# A nanobody at the acidic loop of a Brucella lysozyme inhibitor domain

An aspartate flanked by two glutamates marked this site on the C-type lysozyme inhibitor domain-containing protein of Brucella intermedia. The binder was a 122-residue nanobody, numbered here sequentially along its chain. All structures and binding outcomes were computed, not measured.

Target sequence: MKNWVVFLGLIFAASSASAGEINIKLPDDTEVTTNSVLYKCGEKNVSVTYYNAGDISLAELELEDETVIASNVISGSGAKYAGGVYIWWTKGETADLYNLMDDPDQSKPTNCVEQ

Starting nanobody: QVQLVESGGGSVQPGESLRLSCQASGRYFRYFVYAWYRQAPGKQRELVARINKRNKATYGDSAWGRFTISRDNTRNTVYLQMTSLNVEDTAVYYCNGDSKDAITGEIKHNYWGRGTQVTVSS

Predicted starting complex, target first:
Amino acid sequence: MKNWVVFLGLIFAASSASAGEINIKLPDDTEVTTNSVLYKCGEKNVSVTYYNAGDISLAELELEDETVIASNVISGSGAKYAGGVYIWWTKGETADLYNLMDDPDQSKPTNCVEQ
Amino acid sequence: QVQLVESGGGSVQPGESLRLSCQASGRYFRYFVYAWYRQAPGKQRELVARINKRNKATYGDSAWGRFTISRDNTRNTVYLQMTSLNVEDTAVYYCNGDSKDAITGEIKHNYWGRGTQVTVSS
């Protein structure tokens, strides 16, 4: 006789909600690519992971005390990502981080360079 | 600019409970770390409780097990629930809010309320 234990185990694994995660189902055949880049921003290193999936383009920023998800938005040059109070704007091997709470005019970015 | 206004202070007897509120102005409430500090007459200001942007609380030694800090991002309000009060809890209680540079971790903004008096006496 087969046991019911496997059934309970699957239910318990599906309720592992203590970890922070977001799941978004995309159309079938959508290829998702990821690329992680390390930047030097002043004296600190910042890890940025880029997710691309069809028209979706995200930057995940690992900042001092938070993780930020920024979505690609229209720009005249480079790649501009917006999330919360942050703008992450890449041009070639450089990027600028803006905090619109502190710098609403976008005049005082933190300059970052790929390592 | 952020303004912090405390309320809910007053006089109570030992063993009673009291809830302090801190109302914050402005549109960036959820981007701040909040704390309650207190200062008794003749003493240094001391940390009572702190709550980060992810709702994680830490407590000073004097508050452990008796006080609970919480935040309500929809009401822009920070609370301090105090239970089992004793005369040593008599102090002015101050709300504090800070934000840090996302890269360096240096404090960029730091705001204080005017304080609310809590008096515990028999």

That aspartate was the target's D65, between E64 and E66. In the starting model, CDR2 met this acidic loop through K53 and R54, while the CDR1 residues Y28 and Y31 lay against the target's V85 and M101. In CDR3, A102 and I103 sat on mostly hydrophobic surface, and K108 and H109 reached the target's D102. Each variant was compared with the parent sequence, meaning the best design up to that point.

## The CDR1 tyrosines and the CDR3 loop

With Y31->L and K108->Q, binding would probably be compromised. In the parent sequence, Y31 covered the target's V85 and M101, and K108 formed a salt bridge with the target's D102. The variant gave up both a ring and a charge, but it could not be placed reliably, so the cost of each remained unclear.

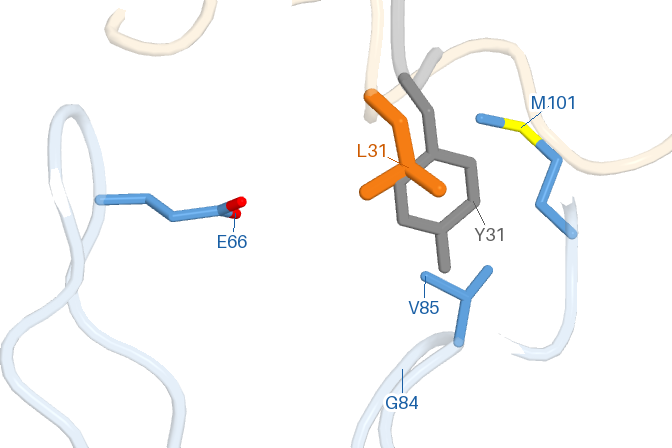
Y31->L near the target's G84, V85 and M101, with the old side chain gray, the new one orange and target residues blue. Dashes in these pictures mark polar contacts in a single prediction; the text follows the consensus of the predictions, so the two can differ.

In the prediction, S99->N and A102->G rendered the binder about as sticky as before. The longer N99 settled against the target's M101, which serine had only grazed. G102 kept the backbone hydrogen bond with the target's E64 and added one to Y86, but lost alanine's packing on L63 and Y86. The binder's K100 gained a salt bridge to D65 while Y31, R54 and I103 each shed a contact, so gains and losses may have cancelled. The pair was not kept.

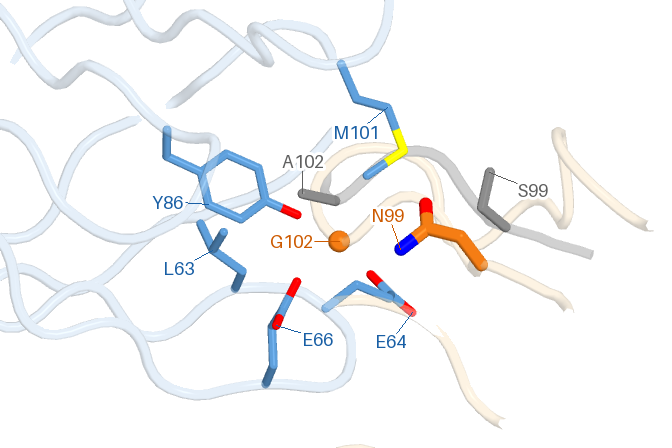
A102->G and S99->N with the target's L63, E64, Y86 and M101.

The binder carrying S99->G and K108->P was predicted to underperform the parent sequence by a wide margin, and had no trustworthy pose. Proline could not reproduce lysine's salt bridge to the target's D102. Adding a flexible glycine and a rigid proline together may also have reshaped CDR3.

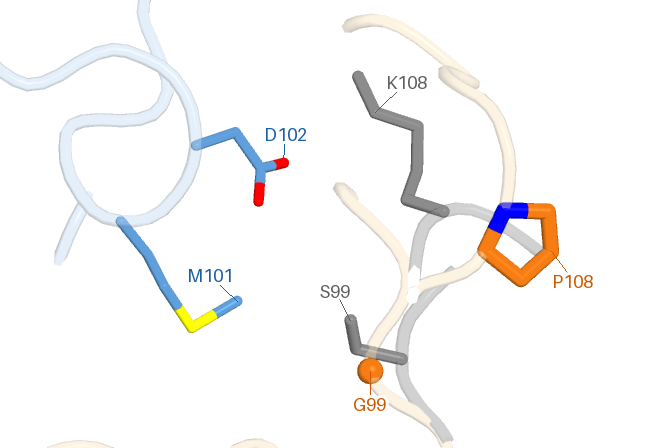
K108->P and S99->G laid onto the earlier design's pose, beside the target's M101 and D102.

The model suggested that I103->P alone left affinity far lower. Isoleucine had packed against the target's C41, K44 and L97, all on strands. Proline has less reach and restricts the backbone, and either property could explain the loss, although the variant's position on the target was too uncertain to tell.

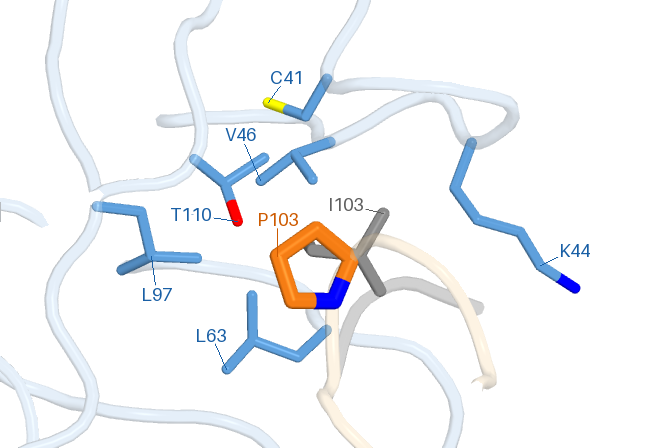
I103->P among the target's C41, K44, V46 and L97.

Making Y28->R and Y31->F together would probably weaken binding. Both tyrosines had touched the target's V85 and M101. R28 held only M101, while F31 lay on G84 and V85, and extra packing between the binder's K108 and the target's D102 did not make up the difference. Two rings sharing this nonpolar patch seemed the better arrangement.

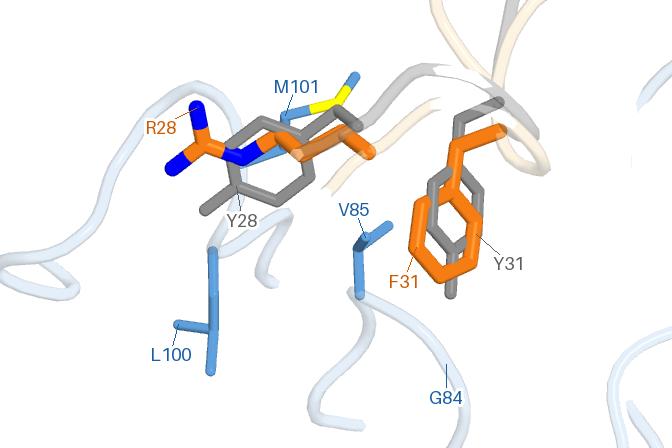
Y31->F and Y28->R with the target's G84, V85 and M101.

Y31->F with D101->E made the binder less sticky in the model. Its D101, in CDR3, had only brushed the target's E64, and a longer acid might have brought like charges closer. With no dependable pose, that effect could not be separated from removal of the tyrosine hydroxyl.

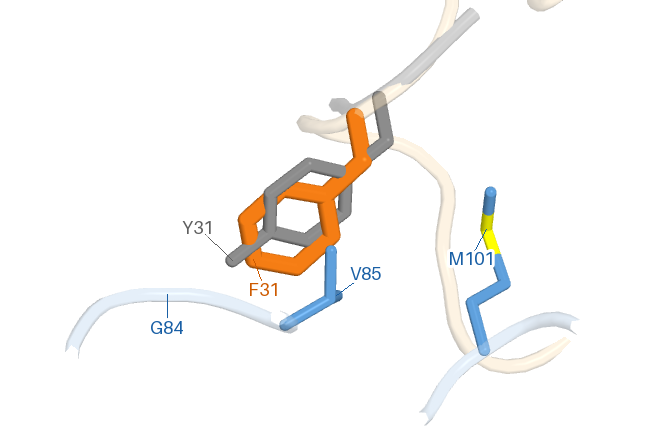
Y31->F beside the target's G84, V85 and M101.

A variant with I103->Y and K108->Y fell far short of the parent sequence in predicted binding. A bulky ring may have fitted poorly where isoleucine met the target's C41, K44 and L97, and the charge paired with the target's D102 was gone. The docking was unreliable, so both explanations remained inferences.

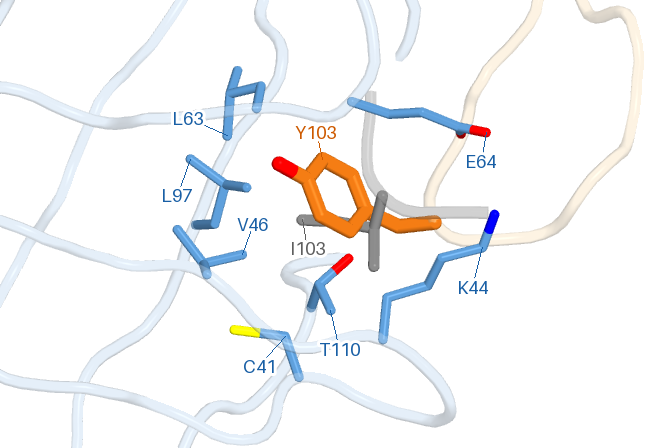
I103->Y among the target's C41, K44, L63 and L97.

The model put affinity lower after Y31->F and G105->Y. Where glycine had scarcely reached the target's E64, Y105 packed on E64 and D65 and hydrogen-bonded to D65. F31 again traded M101 for G84. Every variant containing Y31->F had fared worse, which cast suspicion on it, though it was never tested alone.

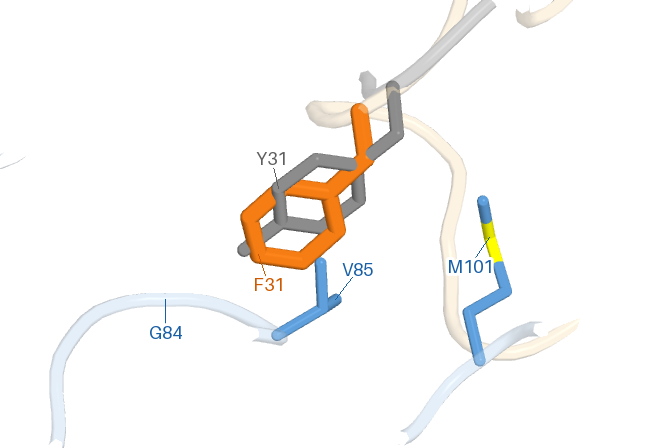
Y31->F with the target's G84, V85 and M101.

With A102->L and K108->E, binding would probably be severely compromised, and no convincing complex emerged. Alanine had fitted against the target's L63 and Y86 while bonding to the E64 backbone, perhaps leaving little room for leucine. Glutamate at 108 also put an acid where the target's D102 had had a positive partner.

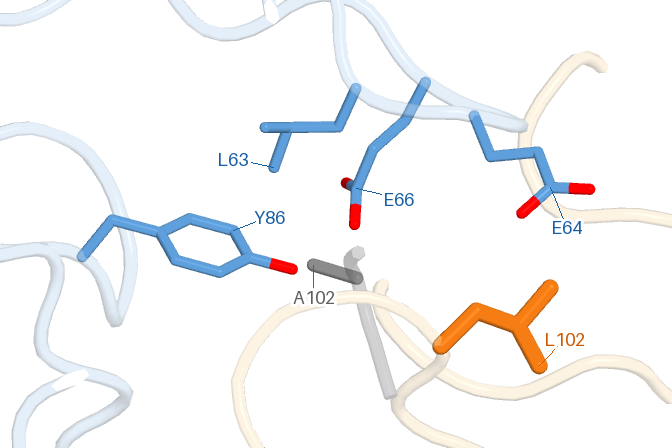
A102->L near the target's L63, E64, E66 and Y86.

## The margins and center of the CDR3 contact

V33->A and D98->E left the binder's predicted stickiness essentially unchanged. Neither position, in CDR1 and CDR3 respectively, touched the target consistently before or after. Y31 lost its packing on the target's M101 at no evident cost, so that contact alone was unlikely to explain the earlier Y31 results. The starting design remained the parent sequence.

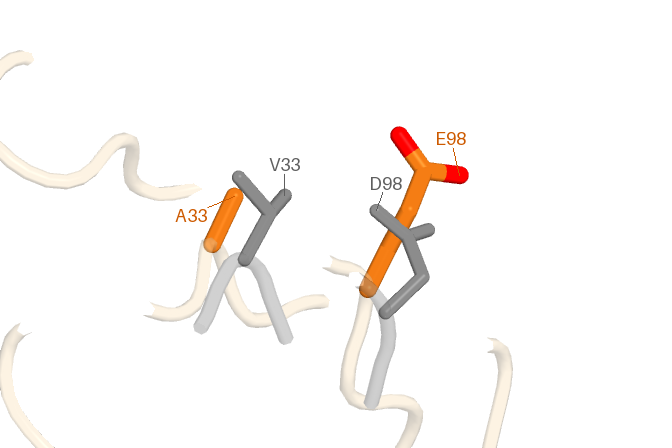
V33->A and D98->E, with no target residue close enough to be drawn.

The binder carrying A102->P and N110->S outperformed the parent sequence in predicted binding, and replaced it. P102 preserved the packing on the target's L63 and Y86 and the backbone hydrogen bond with E64, which proline can accept through its carbonyl. Position 110 made no lasting contact in either form. K53 and R54 drew closer to the target's E66, while H109 lost its bond to the target's D102. Proline may have stiffened the loop in a useful shape, but a contribution from S110 could not be excluded.

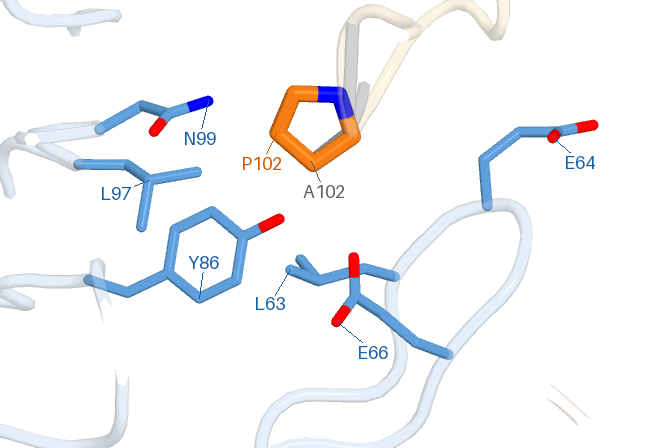
A102->P with the target's L63, E64, E66 and Y86.

## CDR2 and the target's aspartates

The model suggested that K53->R and R54->F left affinity much lower. R53 retained the salt bridge to the target's E66 but lost lysine's packing on D65 and E66. R54 had packed on both acids and hydrogen-bonded to T67 and the E66 backbone, whereas F54 merely rested on E66. Phenylalanine offers neither charge nor side-chain donors to this acidic loop, making it the likelier cause.

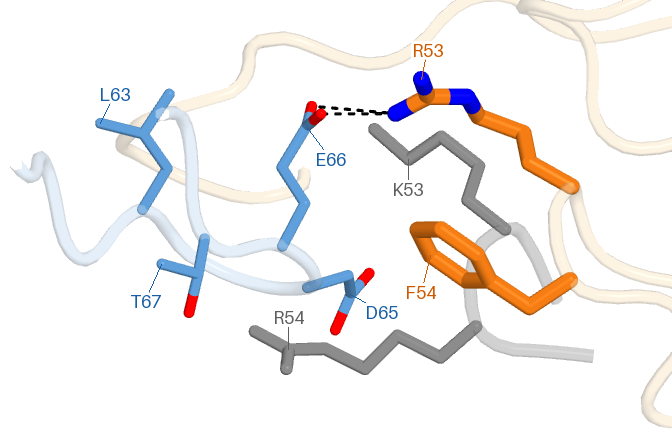
R54->F and K53->R against the target's D65, E66 and T67.

Introducing S99->N and K100->R would probably improve binding, and both were carried forward. Serine had only skimmed the target's M101 and D102, but the binder's N99 hydrogen-bonded to that aspartate, and its F32 now packed on M101. Position 100 had no stable contact before or after. S99->N had been part of a neutral pair earlier, without this bond, so any benefit may have depended on the surrounding loop or on R100.

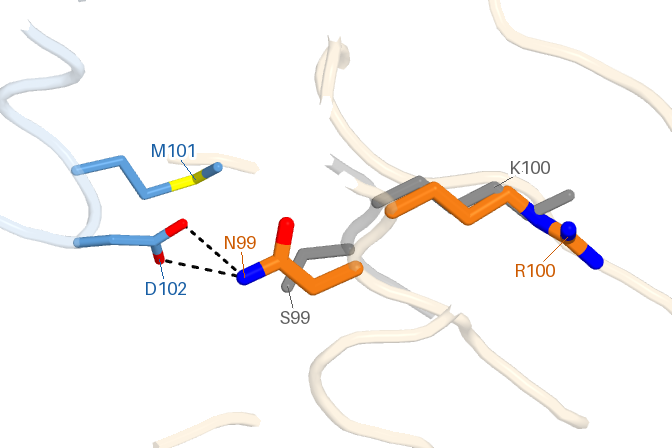
S99->N and K100->R near the target's M101 and D102.

On its own, N52->P rendered the modelled binder stickier, and it joined the parent sequence. Asparagine had packed on and hydrogen-bonded to the target's D65, which proline hardly touched. However, R54 gained a bond to the target's L63 backbone and used its own backbone to bond with both the main chain and side chain of D65. Proline probably set CDR2 in a shape that favored these bonds, outweighing the lost asparagine contacts and P102's lost packing on L63.

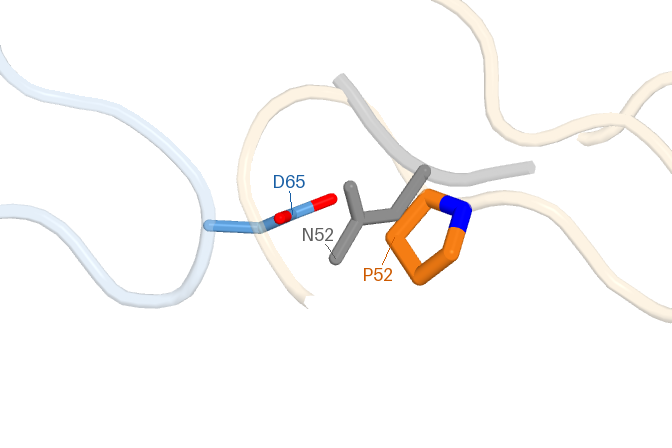
N52->P beside the target's D65.

A binder with Y28->L and K53->H was predicted to do far worse than the parent sequence. L28 kept the target's M101 but lost V85, as R28 had. H53, shorter than lysine and mostly uncharged, packed on E66 without the salt bridge or the contacts to D65. The backbones of R54 and N55 also let go of the D65 side chain, suggesting a wider loosening of CDR2 that new packing by P52 and P102 did not offset.

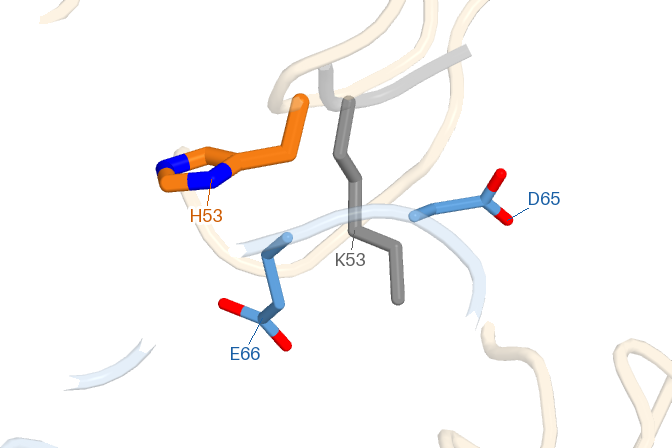
K53->H with the target's D65 and E66.

The model placed affinity far lower after N99->H and G105->R. Locally both looked attractive: H99 kept a hydrogen bond to the target's D102 and packed on it and M101, while R105 packed on E64 and D65 and formed a salt bridge with D65. But K53 lost its packing on D65 and E66 and its backbone bond to D65. A large residue at 105 may have competed with CDR2 for the acidic loop, though the contacts did not fully explain the size of the drop.

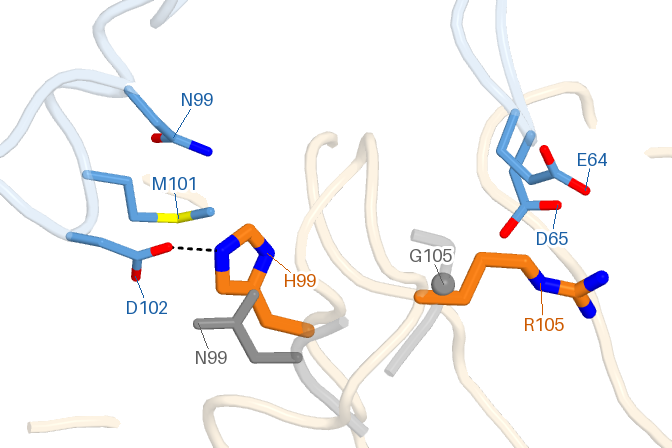
N99->H and G105->R with the target's E64, D65, M101 and D102.

## The assembled interface

The best design combined N52->P, S99->N, K100->R, A102->P and N110->S. It was predicted to bind far better than the starting nanobody, with a confidently modelled interface.

Final nanobody: QVQLVESGGGSVQPGESLRLSCQASGRYFRYFVYAWYRQAPGKQRELVARIPKRNKATYGDSAWGRFTISRDNTRNTVYLQMTSLNVEDTAVYYCNGDNRDPITGEIKHSYWGRGTQVTVSS

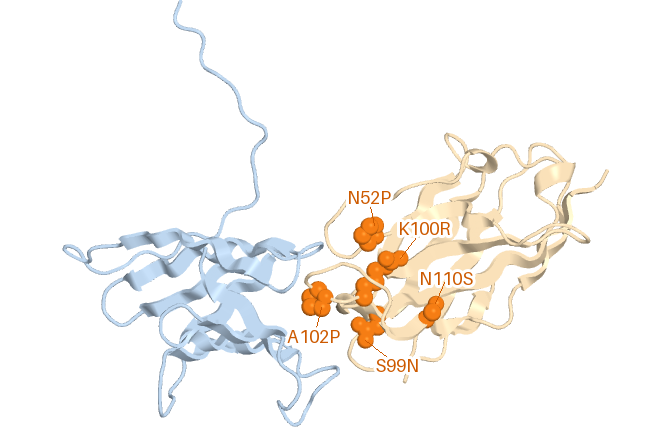
The whole final complex, with the target pale blue, the binder pale orange and side chains that differ from the start as orange spheres.

At the target's acidic loop, the predictions favored positive side chains and a well-placed backbone. K53 paired with E66, R54 paired with E62 and bonded to T67, and K53, R54 and N55 all hydrogen-bonded to D65. Proline at binder position 52 appeared to support this network.

The nonpolar surfaces were best served by tyrosines at binder positions 28 and 31, over the target's V85 and M101, and by isoleucine at 103, against C41, K44, V46, L97 and T110. A compact proline at 102 suited the spot beside the target's Y86 and E64 backbone. For the target's D102, the predictions favored lysine at 108 and asparagine at 99.

They argued against proline at 103 and, less certainly because the substitutions came in pairs, against replacing either CDR1 tyrosine, removing the charge at 53, 54 or 108, or adding bulk at 102, 103 or 105. On this target, extra side-chain contacts did not ensure better predicted binding, and the clearest single gain came from a residue that seemed to position its neighbors.